# Fitting a nanobody to an acidic site on a DUF5811 protein

A surface crowded with carboxylates is awkward to bind, because each one that is covered gives up water and needs a polar partner in return. This site on a DUF5811 family protein from Halobacteriales posed that problem, with aspartates and glutamates spread among nonpolar residues over a helix and the neighbouring strands and loops. All structures and binding outcomes here were computed, and none was measured.

Target sequence: MHGNTPYTGPSEDADLSSEQLRTLQNDVASVTEQTRALLPDEFVVGSELTSRTDGTHGTVSVQPPVGRVISTGVPTDASDEEHSDLAHELAAGAALQVKRAISDVDPTAG

Starting nanobody: DVQLQASGGGSVQAGGSLRLSCVASQNISSLIGMGWYRQVPGSQRERVALIFRYGIIYAGSVEGRFTISRDNAKNSIYLQMNNLKPEDSAVYYCRALYDRYYWGQGTQVTVSS

Residues are numbered sequentially along each chain, not by an antibody scheme. In the starting model, the binder's CDR2 lay against the target helix around Asp85 and Glu89, while CDR3 reached the target's Glu82 and the loop around Pro75. The binder's framework Arg47 formed salt bridges with target Glu81 and Asp85. Each trial made one swap in the best design so far and was compared with it, and only swaps that ranked higher were carried forward.

## Trial 1: I32H

Binder Ile32, in CDR1, only grazed target Thr72 before it was swapped for histidine. The variant ranked lower, and the starting design stayed. No reliable pose emerged, so contacts could not explain the result.

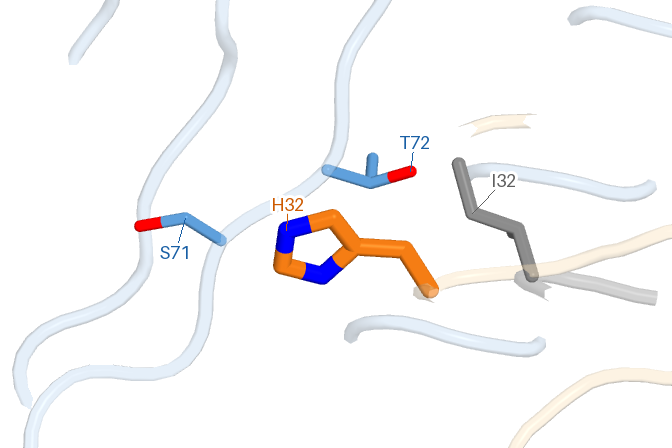
I32H beside target Ser71 and Thr72, with the old side chain in gray, the new one in orange and the target's residues in blue. Only one of the repeated predictions is pictured each time, with dashes for its possible hydrogen bonds; the text counts only contacts that most of the models share.

## Trial 2: D99N

Asparagine replaced Asp99 in CDR3, which had sat close to the target's Asp54. The swap was predicted to strengthen binding and was kept. Asn99 made a main-chain hydrogen bond with the backbone of target Thr76. An amide is about the size of a carboxylate but carries no charge, so it probably relieved repulsion and let the loop settle against the target.

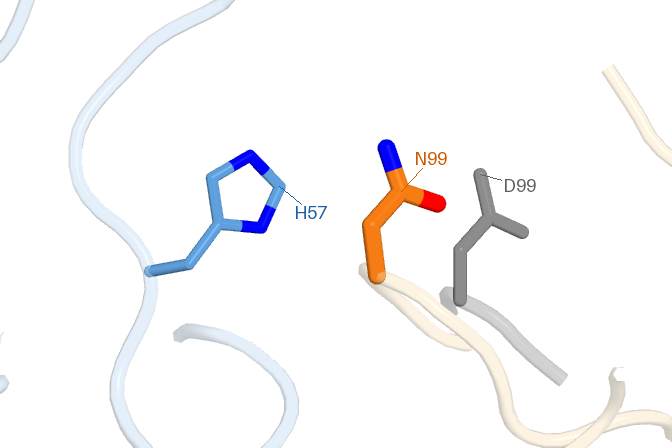
D99N shown with target His57.

## Trial 3: I57L

Ile57 in CDR2, which rested against target Asp85, became leucine. The ranking was essentially unchanged, and isoleucine stayed. Leu57 met the same aspartate, and binder Leu50 gained contact with it too. The two isomers apparently filled this space about equally well.

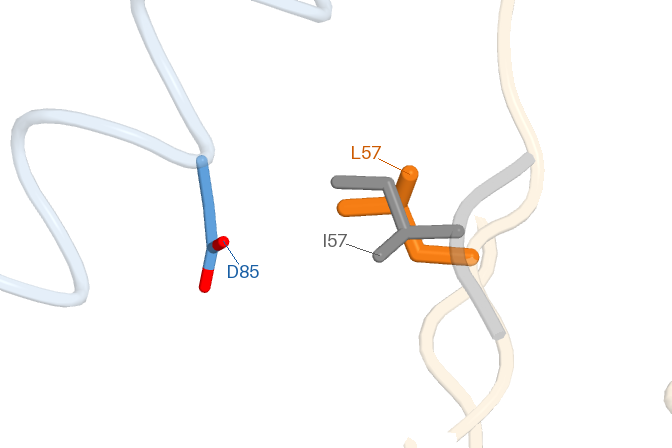
I57L next to target Asp85.

## Trial 4: Y54L

Leucine took the place of Tyr54 in CDR2. The tyrosine had covered target Ile70, Glu89, Ala92 and Gly93, with its backbone hydrogen-bonded to Glu89. This design ranked far lower and could not be placed on the target with confidence. Alanine and glycine leave a shallow stretch on a helix surface, which a broad, flat ring probably covered better than a shorter, branched side chain could.

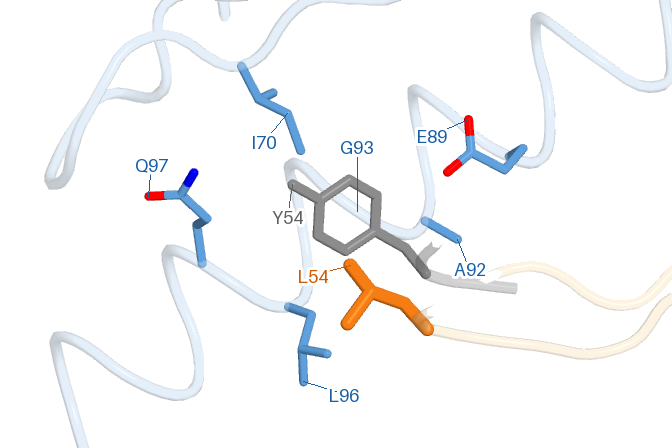
Y54L among target Ile70, Glu89, Ala92, Gly93, Leu96 and Gln97.

## Trial 5: F52V

Phe52, also in CDR2, lay against target Asp85 and Glu89 and was changed to valine. The change was predicted to weaken binding greatly. The resulting pose was too uncertain to read, but valine may have lacked the reach and flat face needed to lie along these target side chains.

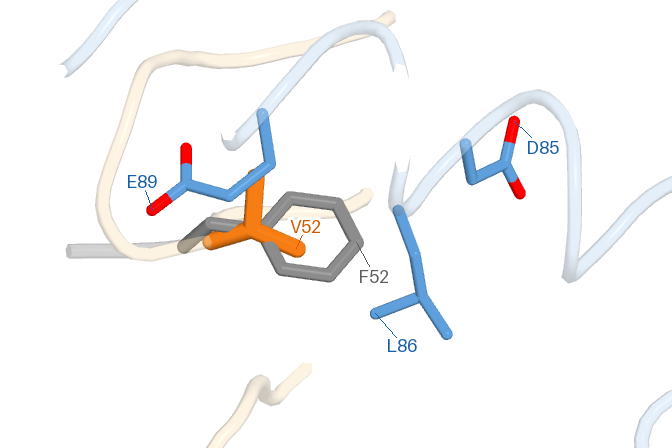
F52V laid onto the earlier design's pose, with target Asp85, Leu86 and Glu89.

## Trial 6: G55L

Gly55 in CDR2 touched the target through a backbone hydrogen bond to Glu89. With leucine in its place, the design ranked far higher, making D99N+G55L the best design so far. Leu55 preserved that bond and added side-chain contact with target His88, Glu89 and Ala92. The gain likely came from burying helix surface that glycine had left uncovered.

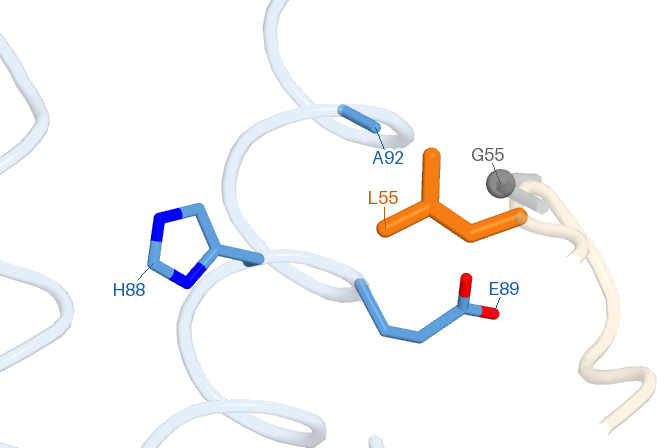
G55L with target His88, Glu89 and Ala92.

## Trial 7: R95K

Lysine was tried in place of Arg95 in CDR3, the salt-bridge partner of target Glu82. Predicted binding held about level, so arginine remained. Lys95 formed the same bridge, suggesting that either positive group could serve here.

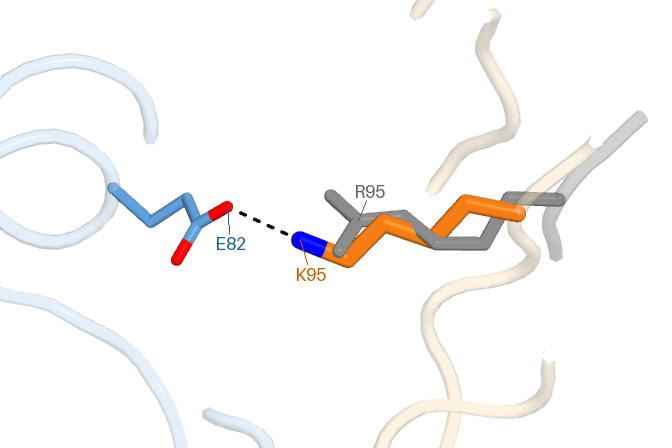
R95K beside target Glu82.

## Trial 8: I57F

Binder Ile57, still against target Asp85, was swapped for phenylalanine. This was predicted to diminish binding. Phe57 continued to touch that aspartate, and framework Tyr37 gained a hydrogen bond to target Glu82, so the contacts did not account for the loss. Since leucine had been tolerated, the larger, rigid ring may have been harder to accommodate.

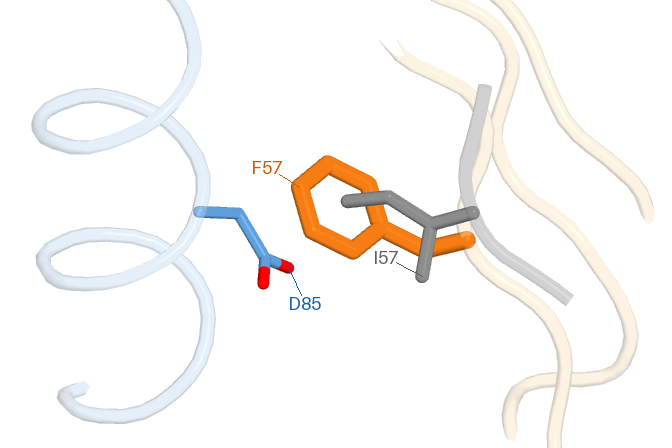
I57F next to target Asp85.

## Trial 9: R100K

Arg100 in CDR3, which only brushed target Pro75 and Thr76, became lysine. The two designs ranked about equally, and arginine was retained. Lys100 made the same glancing contacts and carried the same charge, which probably explains why so little changed.

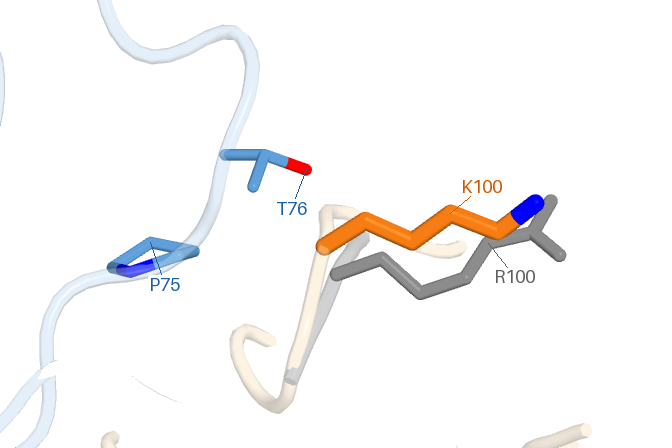
R100K near target Pro75 and Thr76.

## Trial 10: F52H

Histidine replaced binder Phe52, which by now contacted target Asp85, Leu86 and Glu89. The ranking hardly moved, and phenylalanine stayed. Of those partners His52 kept only Glu89, while binder Tyr101 gained a hydrogen bond to the backbone of target Ser79. Set beside the valine result, this suggested that a flat ring mattered more than hydrophobicity alone, although valine had been tried before G55L and the new bond may have offset some loss.

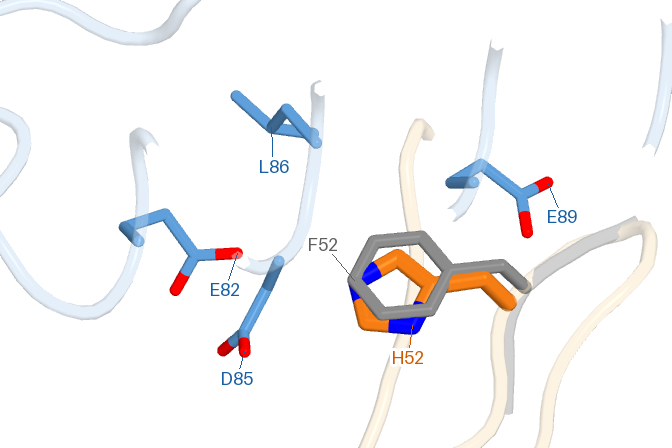
F52H among target Glu82, Asp85, Leu86 and Glu89.

## Trial 11: Y98F

Tyr98 in CDR3 leaned on target His57, and the swap to phenylalanine removed its hydroxyl. The design ranked lower. Phe98 no longer met that histidine and made only faint contact with target Pro75. The hydroxyl may have helped orient the ring in these polar surroundings, though no specific hydrogen bond pointed to that role.

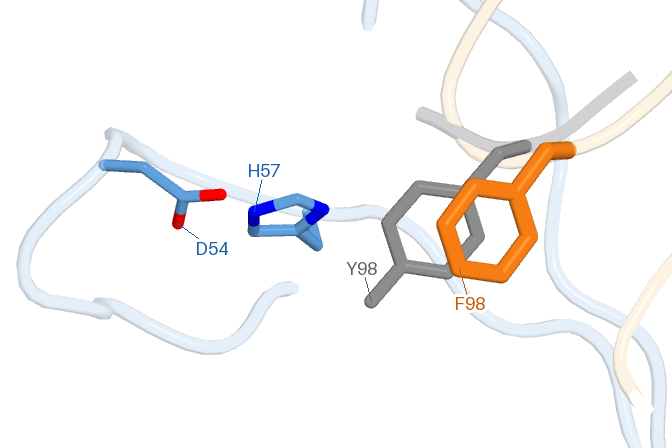
Y98F with target Asp54 and His57.

## Trial 12: L50F

Leu50 in CDR2, in marginal contact with target Asp85, was changed to phenylalanine. A large weakening of binding was predicted. Phe50 found no consistent partner on the target. Losing so light a contact hardly explained the drop, and the ring may instead have crowded neighbouring binder residues that formed the interface.

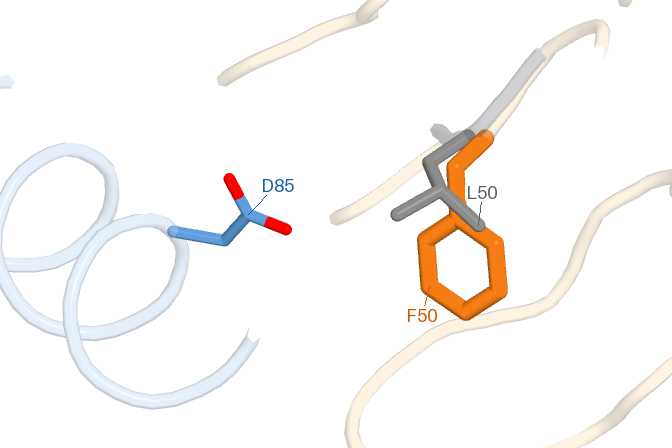
L50F beside target Asp85.

## Trial 13: R100L

Leucine was substituted for binder Arg100, at the fringe of target Pro75 and Thr76. The variant ranked far lower, and its position on the target was uncertain. Because lysine had been tolerated, the lost positive charge was the likeliest cause. A charged side chain can draw a binder toward an acidic surface without forming a direct salt bridge.

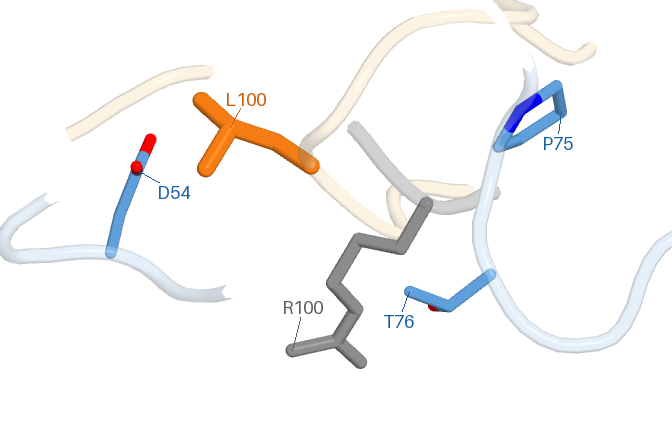
R100L laid onto the earlier design's pose, with target Asp54, Pro75 and Thr76.

## Trial 14: N99W

Binder Asn99 was swapped for tryptophan. It had been touching target His57 and hydrogen-bonding to the backbone of target Asp54, while its own backbone bonded to target Thr76. The swap was predicted to weaken binding. Trp99 kept the histidine contact but lost the hydrogen bonds, and new contacts from binder Tyr37 to target Glu82 and binder Leu50 to target Asp85 did not compensate. Taken with D99N, this suggested a preference for a small, neutral, polar residue.

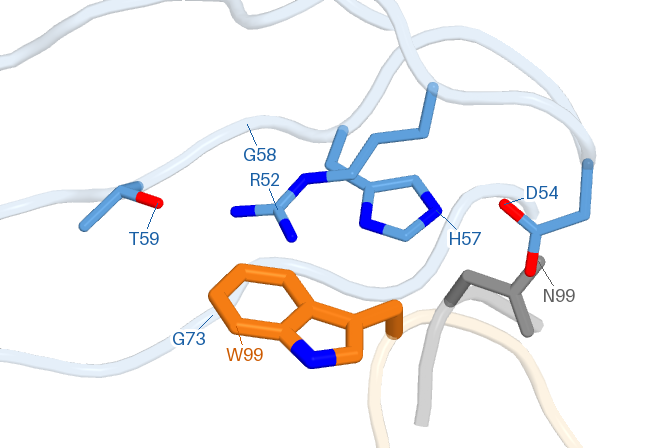
N99W among target Arg52, Asp54, His57, Gly58, Thr59 and Gly73.

## Trial 15: R100D

Aspartate replaced binder Arg100, reversing the charge of a residue that lightly touched target Pro75 and Thr76. This was predicted to diminish binding sharply. Asp100 grazed the same residues, so direct contacts offered no explanation. Longer-range electrostatics fitted all the variants here, since lysine held level while the neutral and negative replacements both fell far behind.

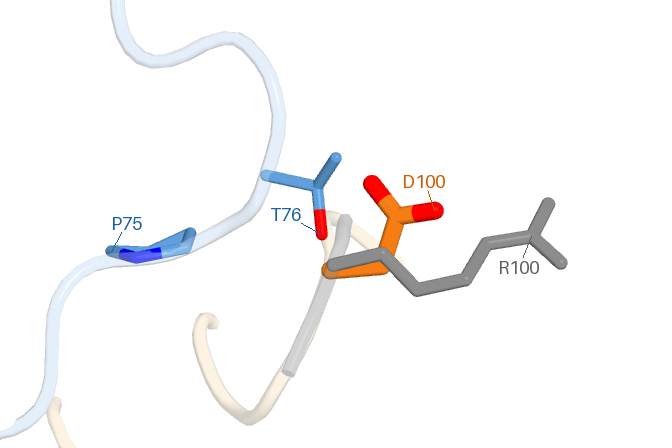
R100D near target Pro75 and Thr76.

## Trial 16: I32H

Histidine was tried again at Ile32 in CDR1, now in the design carrying D99N+G55L, where the isoleucine lay against target Gly73, Val74 and Pro75. The swap was predicted to boost binding and was carried forward. His32 rested on target Gly73 and hydrogen-bonded to its backbone, and binder Leu97 gained contact with target Glu82.

The same swap had ranked lower in the starting design, where this position scarcely reached the target. The intervening swaps had probably brought CDR1 close enough for histidine to find a polar partner, though their separate roles in this were not tested.

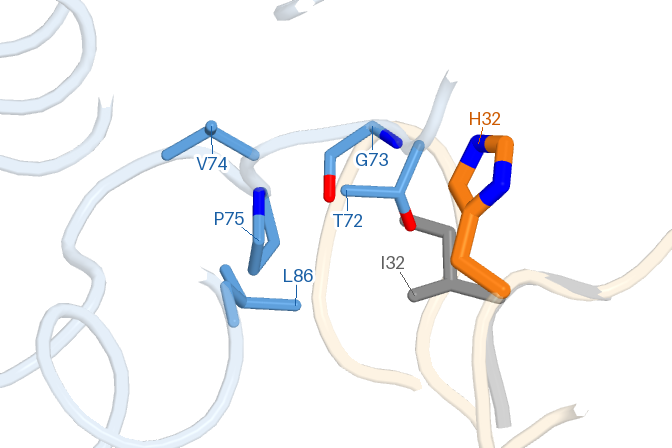
I32H with target Thr72, Gly73, Val74, Pro75 and Leu86.

## I32H+G55L+D99N

The best design overall carried I32H+G55L+D99N. It ranked far higher than the starting nanobody, and its interface was predicted with confidence.

Final nanobody: DVQLQASGGGSVQAGGSLRLSCVASQNISSLHGMGWYRQVPGSQRERVALIFRYLIIYAGSVEGRFTISRDNAKNSIYLQMNNLKPEDSAVYYCRALYNRYYWGQGTQVTVSS

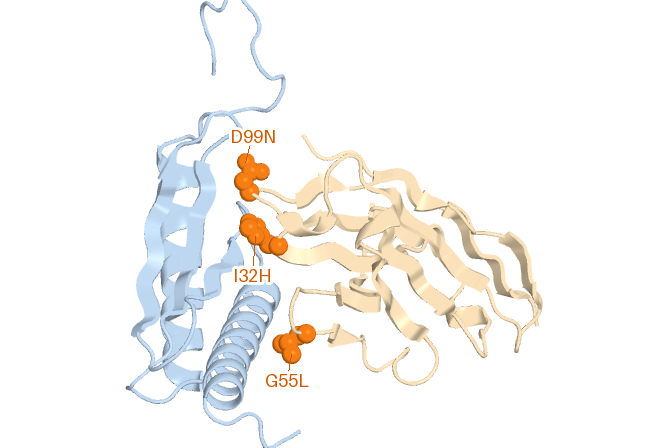
The whole final complex, with the target in pale blue, the binder in pale orange and the side chains changed by I32H+G55L+D99N as orange spheres.

## What this target wants from a binder

Along the target helix, the predictions favored a CDR2 that combined backbone hydrogen bonds with close side-chain packing. The backbone of binder residues 53 to 55 engaged target Glu89, while binder Tyr54 and Leu55 covered the surface around target Ala92. Binder position 52 accepted a flat ring, either phenylalanine or histidine, and position 57 an aliphatic isoleucine or leucine.

Against the target's strands and loops, they favored polar side chains able to bond to exposed backbone: asparagine at binder position 99, and histidine at 32 once the other swaps were present. Binder Tyr98 did better with its hydroxyl than without. Positive charge suited the acidic surface, with arginine or lysine serving at binder positions 95 and 100. The binder's Arg47, Leu97 and Tyr101 also lined the interface but were never varied.

The predictions disfavored aliphatic replacements for the rings at binder positions 52 and 54, bulky aromatics at 50, 57 and 99, and acidic residues at 99 or 100. They also argued against removing the positive charge at 100, however little that residue touched the target.